Substitutions in a nanobody against a Panacea domain-containing protein

The starting design is a 117-residue nanobody (VHH) that sits against a largely helical surface of its target, a Panacea domain-containing protein from Eubacteriales. All structures and changes in binding described here come from computation, not from measurement.

Target sequence: MSNNKWYNLKCLFLNITYMNGSGEMFYAKYDAMDVAEYVLWFCETMRNRPISNLRLQKILYYIQGSYLSDFDEPIFDNKIEAWTYGPVVPDVYYSYNSFVGNKITGVVSDGSLFDSSEIYLIQEVIDAKINIPVWDLVEDTHNEMPWRMNYQEGKKVVIPTLDIKDFFDNN

Starting nanobody: DVQLVESGGGVVQPGGSLRLSCVASGYTGFFSRAGWYRQAPGKEREKVAHIDGPGFIKYADSAKGRFTISRDESKNTVYLQMNSLRPEDTAAYYCRAITSRNLKYYWGQGTLVTVSS

Computed backbone of the complex, before any changes:
Amino acid sequence: MSNNKWYNLKCLFLNITYMNGSGEMFYAKYDAMDVAEYVLWFCETMRNRPISNLRLQKILYYIQGSYLSDFDEPIFDNKIEAWTYGPVVPDVYYSYNSFVGNKITGVVSDGSLFDSSEIYLIQEVIDAKINIPVWDLVEDTHNEMPWRMNYQEGKKVVIPTLDIKDFFDNN
Amino acid sequence: DVQLVESGGGVVQPGGSLRLSCVASGYTGFFSRAGWYRQAPGKEREKVAHIDGPGFIKYADSAKGRFTISRDESKNTVYLQMNSLRPEDTAAYYCRAITSRNLKYYWGQGTLVTVSS
């Protein structure tokens, strides 16, 4: 069994979220909304570049992939689905539907939830992606195996965490 | 275009030491996150060590206590100090890194380490 295959099996097992109060293992510390709120706040407040829901979804996908590759665990357990315009975190997407295609503003967040490694990674992904035209970001995700392997027209197929980690580990 | 260049590989006796280096060509920034991987003949590639942006380090169990990853930002270089080398450490060693400018992962071409008497 390959080291990548073995890592992927371990990562898949670590996607199990254990319940509180019992001493069971945790494998993701955060809800995707916690990460999304920080991203939105940081873009608007620290970069003076509020972003749309579409860009937010791409940034969340790249945060998750980068985190999976660096730390061998997801930063959030929320599902990522393959939609027409690339990977989407539906729990976050539907929370910001009221903005439609407009820039999301007025989000308050406190970076104190995240440790320095997490903050560094989140900010680095933002800075790498915030100036790429959003439709080029969409096209980039269409050319990457996690979306390409899982996309089915007319459906919203869950992208397995293993597929995301495999791509980021090897690219 | 950015390329990672490994050096420092070679032939060494068991119990010996080697220091691998990895430097970017064509890039003026520094590596924000980096790691070392190895692949022995006929085996799958495995992660050996990783250093993140703030400097936190993680090792594979096979490397713990014998290998040390470090980073020199002034030289844009990542190192792997390998001590107490064993024949099982014989492999091609690759660095993998991300540049903070474009968040792109790069792989080096590899440097061969042979541990034999």

Residues are numbered sequentially along each chain, with no antibody numbering scheme. In CDR1, S32 lies against target Y120 and hydrogen-bonds to E124, while R33 rests on target D70 and L121 and forms salt bridges with D70 and E124. In CDR2, H50 meets target D70, D52 hydrogen-bonds to target S117, and P54 lies over target S116, S117 and Y120.

In CDR3, R96 reaches target S69, F168 and D169, and Y105 rests on target N171. S100 touches target E124, and L103 covers target E124, V125 and A128. The framework also takes part: residues 44 to 47 meet the ends of the target chain, and K47 forms a salt bridge with target D72.

Each mutant is made from the best design so far, called the incumbent, and is compared with it. Substitutions are always in the nanobody.

1. Is complex formation with the target predicted to be favoured or disfavoured by N102Y? Neither; it is about the same. N102, in CDR3, only grazes target A128, and tyrosine does no more. The larger aromatic side chain finds no new surface to cover, which probably explains the lack of effect. The starting design remains the incumbent.

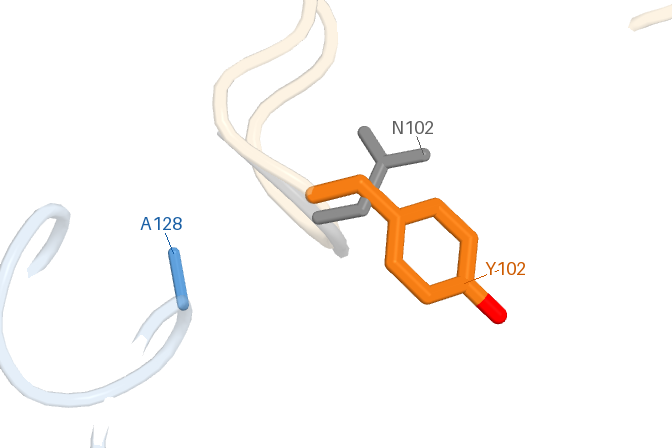
N102Y beside target A128, with the old side chain in gray, the new one in orange and the target's residues in blue. These views use one predicted model apiece and draw its polar contacts as dashes; the discussion ignores those that don't recur across predictions.

2. Is R96N expected to be a gain-of-affinity substitution? No, it greatly reduces predicted affinity. R96, in CDR3, hydrogen-bonds to target S69 and the backbone of F168, and lies against D169. With asparagine, the nanobody cannot be placed reliably on the target, so the new contacts are unknown. A short, neutral amide presumably cannot span a site that arginine serves with a long side chain and a charged tip rich in hydrogen-bond donors. R96 stays.

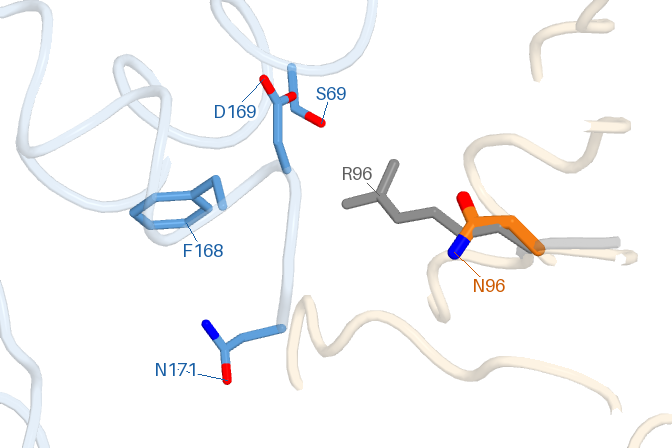
R96N laid onto the earlier design's pose, with target S69, F168, D169 and N171.

3. If R33T were the only difference from the incumbent, would predicted binding remain the same? No, it would fall sharply. R33, in CDR1, lies against target L121 and pairs with the acidic D70 and E124, linking separate helices of the target. The threonine mutant has no dependable binding arrangement. Threonine is short and uncharged, so loss of the salt bridges is the likely cause. The substitution is dropped.

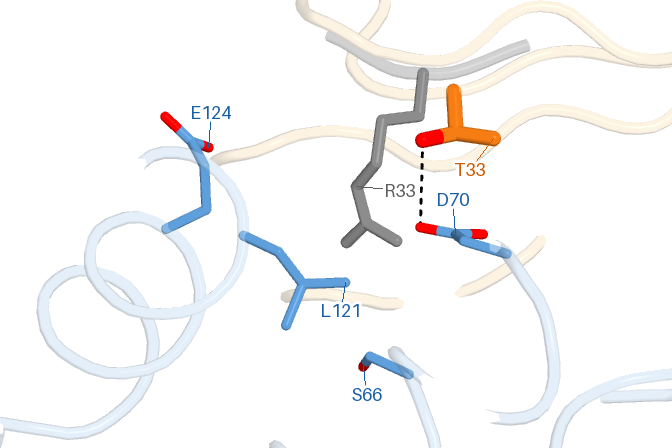
R33T with target S66, D70, L121 and E124.

4. Does F56V/L103A make the nanobody bind the target better? Yes, predicted binding goes up. In CDR2, F56 brushes target S116 and S117, whereas valine brushes only S117. In CDR3, L103 rests on target E124, V125 and A128, whereas alanine just skims E124 and A128. Nanobody S100 also loses its contact with E124.

Both side chains shrink and packing is lost, so the contacts alone do not explain the gain. Less bulk may let the loops settle more comfortably, but this mutant cannot show which substitution matters. It becomes the incumbent, carrying both forward.

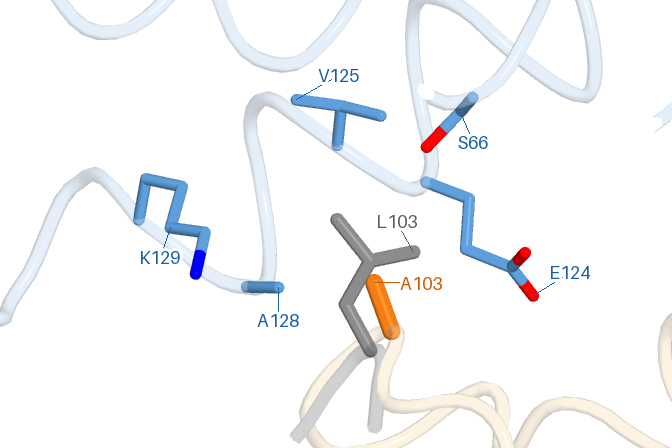
The L103A substitution with target S66, E124, V125, A128 and K129.

5. Is complex formation predicted to be favoured or disfavoured by D52A? It is strongly disfavoured. D52, in CDR2, hydrogen-bonds to target S117, and a carboxylate is a good partner for a serine. Alanine has no polar group to offer, and the mutant yields no trustworthy model of the complex. This suggests that the polar contact helps hold CDR2 in place. The incumbent keeps D52.

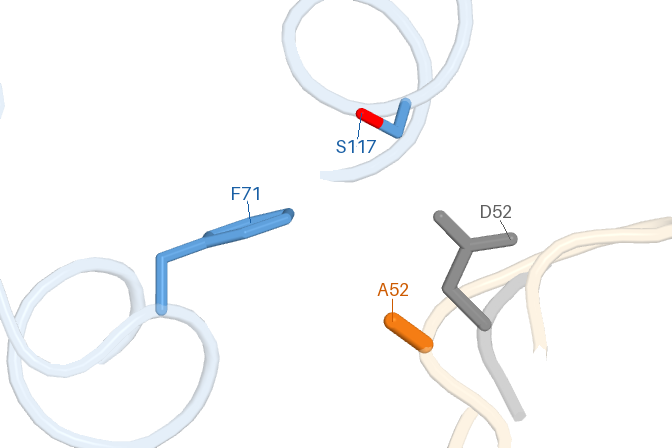
D52A with target F71 and S117.

6. Is Y105F expected to be a gain-of-affinity substitution? No, it reduces predicted affinity. In the incumbent, Y105 of CDR3 hydrogen-bonds to target D70 and the backbone of S66. Phenylalanine keeps the ring but lacks the hydroxyl, and makes only glancing contact with target S66, S69, D70, F168 and N171. Because the side chains differ only in that hydroxyl, its hydrogen bonds are probably what suit tyrosine to this polar site. Y105 is retained.

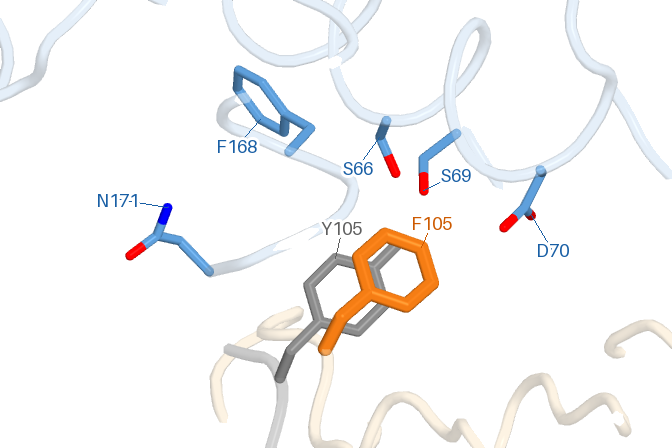
Y105F with target S66, S69, D70, F168 and N171.

7. If D52L were the only difference from the incumbent, would predicted binding remain the same? No, it would decrease greatly. Leucine gives up the hydrogen bond to target S117 and leans on target D70 and F71 instead. The rest of CDR2 changes its contacts too: V56 comes to rest on target S117, but H50 loses target D70, and P54 loses target S116 and S117.

Leucine is roughly the shape of aspartate, yet like alanine it fares badly. The position therefore seems to need polar character, which new hydrophobic contact does not replace. D52 stays.

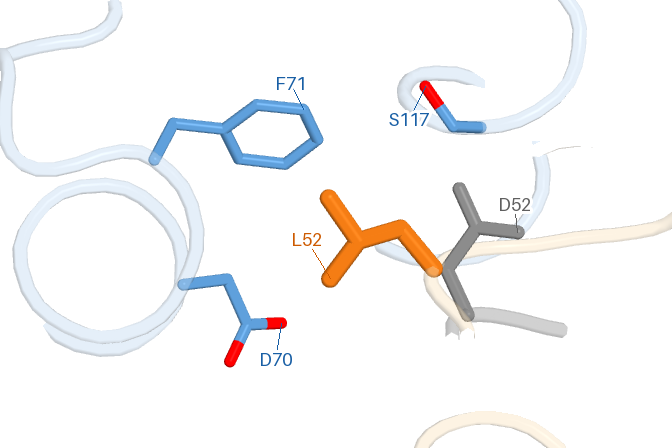
D52L with target D70, F71 and S117.

8. Does N102D make the nanobody bind the target better? Yes, computed binding improves. Like asparagine, aspartate at this CDR3 position only grazes target A128, so the contacts do not account for the gain. Tyrosine made no difference here, and aspartate is close to asparagine in size, which points to the negative charge. Attraction to the nearby target K129 is one possibility, although no salt bridge is seen. The mutant becomes the incumbent.

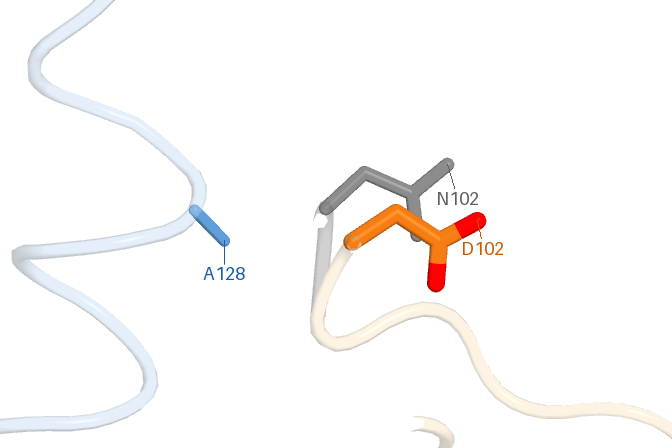
N102D beside target A128.

9. Is complex formation predicted to be favoured or disfavoured by T99D? It is favoured. T99, in CDR3, lightly touches target E124, while aspartate has no lasting contact with the target. Direct interactions thus offer no explanation. The aspartate might help shape its own loop, which includes the basic R101 and K104, but that is conjecture. D99 is carried forward in the new incumbent.

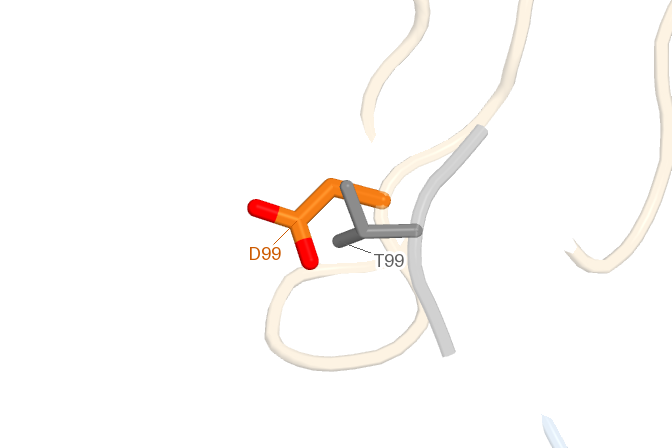
T99D, with no target residue close enough to be drawn.

10. Is A103L expected to be a gain-of-affinity substitution? No, predicted affinity falls. Alanine at this CDR3 position skims target E124, V125 and A128, and restoring leucine brings back firm packing on them. However, nanobody Y105 loses its hydrogen bond to the backbone of target S66.

The bulkier side chain may displace CDR3 enough to spoil a more valuable interaction. This reversal isolates position 103 and suggests that L103A contributed to the gain in mutant 4, though the effect of F56V alone remains unknown. A103 is kept.

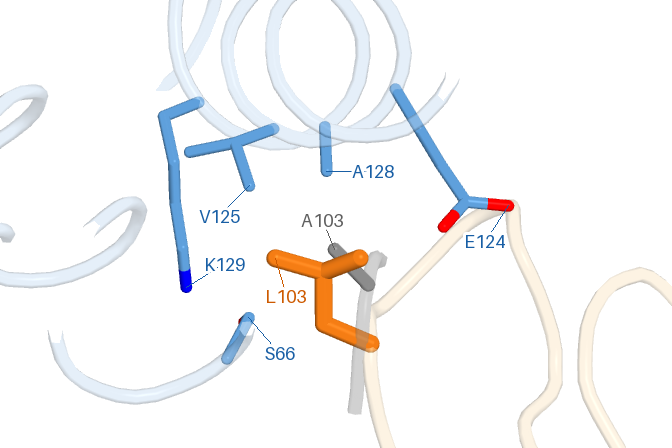
A103L with target S66, E124, V125, A128 and K129.

11. If R96H were the only difference from the incumbent, would predicted binding remain the same? No, it would drop steeply. In this incumbent, R96 hydrogen-bonds to target S69 and the backbones of F168 and N171, and still lies against D169. With histidine, no convincing placement on the target emerges. Its ring can donate hydrogen bonds, but it is shorter than arginine and mostly uncharged at neutral pH, so it probably cannot serve these partners together. The incumbent is unchanged.

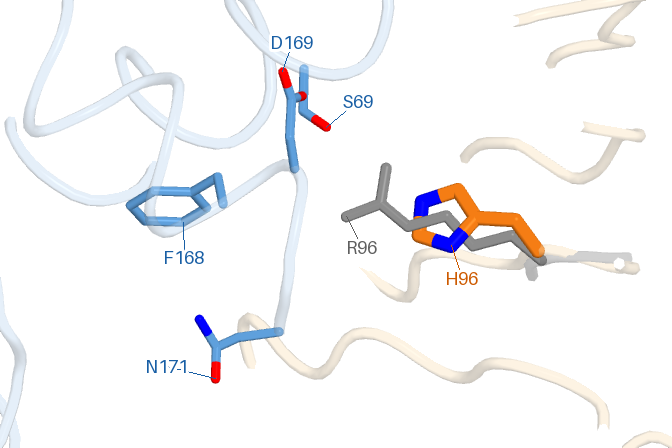
R96H laid onto the earlier design's pose, with target S69, F168, D169 and N171.

12. Does R96Q make the nanobody bind the target better? No, it is predicted to bind much worse. The arginine's contacts with target S69, F168, D169 and N171 give way to a complex too uncertain to interpret. Glutamine is longer than asparagine but still neutral and shorter than arginine. Taken together, the results for asparagine, histidine and glutamine imply that polarity is not enough, and that reach, positive charge or both are needed. R96 stays.

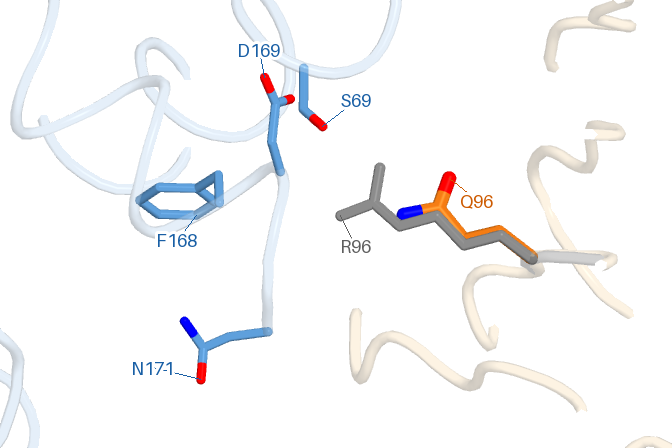
R96Q laid onto the earlier design's pose, with target S69, F168, D169 and N171.

13. Is complex formation predicted to be favoured or disfavoured by G53P? Neither; it is essentially unaffected. G53, in CDR2, is only just in contact with target Y120. Proline settles against that tyrosine, a natural partner for its ring, but the neighbouring nanobody P54 loses its contact with target S117. The gain and the loss may cancel. The incumbent keeps G53.

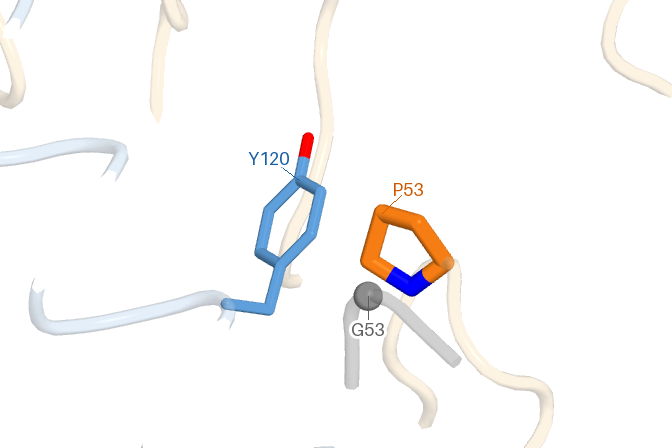
G53P beside target Y120.

14. Is R101H expected to be a gain-of-affinity substitution? No, predicted affinity is about the same. Arginine and histidine at this CDR3 position both make only faint contact with target A128. Unlike R96, this arginine has no hydrogen bonds to the target to lose, which is probably why the same exchange is tolerated here. It is not adopted.

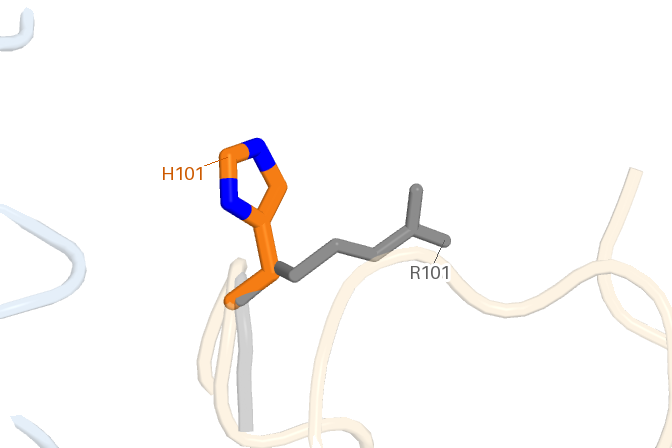
R101H, with no target residue close enough to be drawn.

15. If K58R were the only difference from the incumbent, would predicted binding remain the same? Yes, it would stay about the same. K58, in CDR2, brushes target F71. Arginine keeps the positive charge, lies more fully against F71 and hydrogen-bonds to the backbone of target D70. These additions bring no clear benefit, perhaps because ordering a flexible side chain and stripping away its water cost as much as the contacts return. K58 is retained.

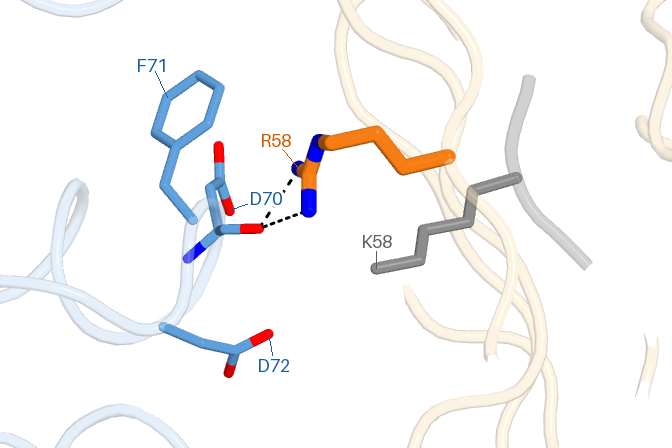
K58R with target D70, F71 and D72.

The best design overall is mutant 9, which differs from the start by F56V/T99D/N102D/L103A. It is predicted to bind far better than the starting design, and its interface is modelled with confidence.

Final nanobody: DVQLVESGGGVVQPGGSLRLSCVASGYTGFFSRAGWYRQAPGKEREKVAHIDGPGVIKYADSAKGRFTISRDESKNTVYLQMNSLRPEDTAAYYCRAIDSRDAKYYWGQGTLVTVSS

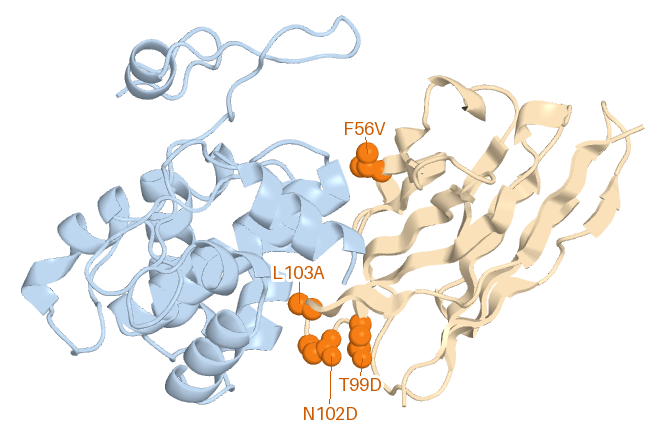
The whole final complex, with the target in pale blue, the nanobody in pale orange and the side chains that differ from the start as orange spheres.

The predictions favour a binder that meets this target's acidic, polar surface with well-placed charges and hydrogen bonds. They favour arginine at 33, pairing with target D70 and E124, and arginine at 96, reaching target S69 and the backbones of F168 and N171. They also favour aspartate at 52 for target S117, and tyrosine at 105, with its hydroxyl available to target S66 and D70.

Nanobody S32, K47, H50 and P54 support the modelled interface, but none is substituted, so their requirements are untested. The backbone of D102 also hydrogen-bonds to target K129 in the final model. Around these contacts, the predictions favour a small side chain at 103 and aspartate at 99 and 102, although the benefit of the aspartates is unexplained. Valine at 56 is supported only in combination with alanine at 103.

The changes predicted to weaken binding, and so best avoided, are shorter neutral residues at 33 or 96, nonpolar residues at 52, loss of the hydroxyl at 105 and the bulk of leucine at 103. Added contact at 53 or 58 brings no clear computed gain, so a closer fit at one position is not enough reason to expect a better binder.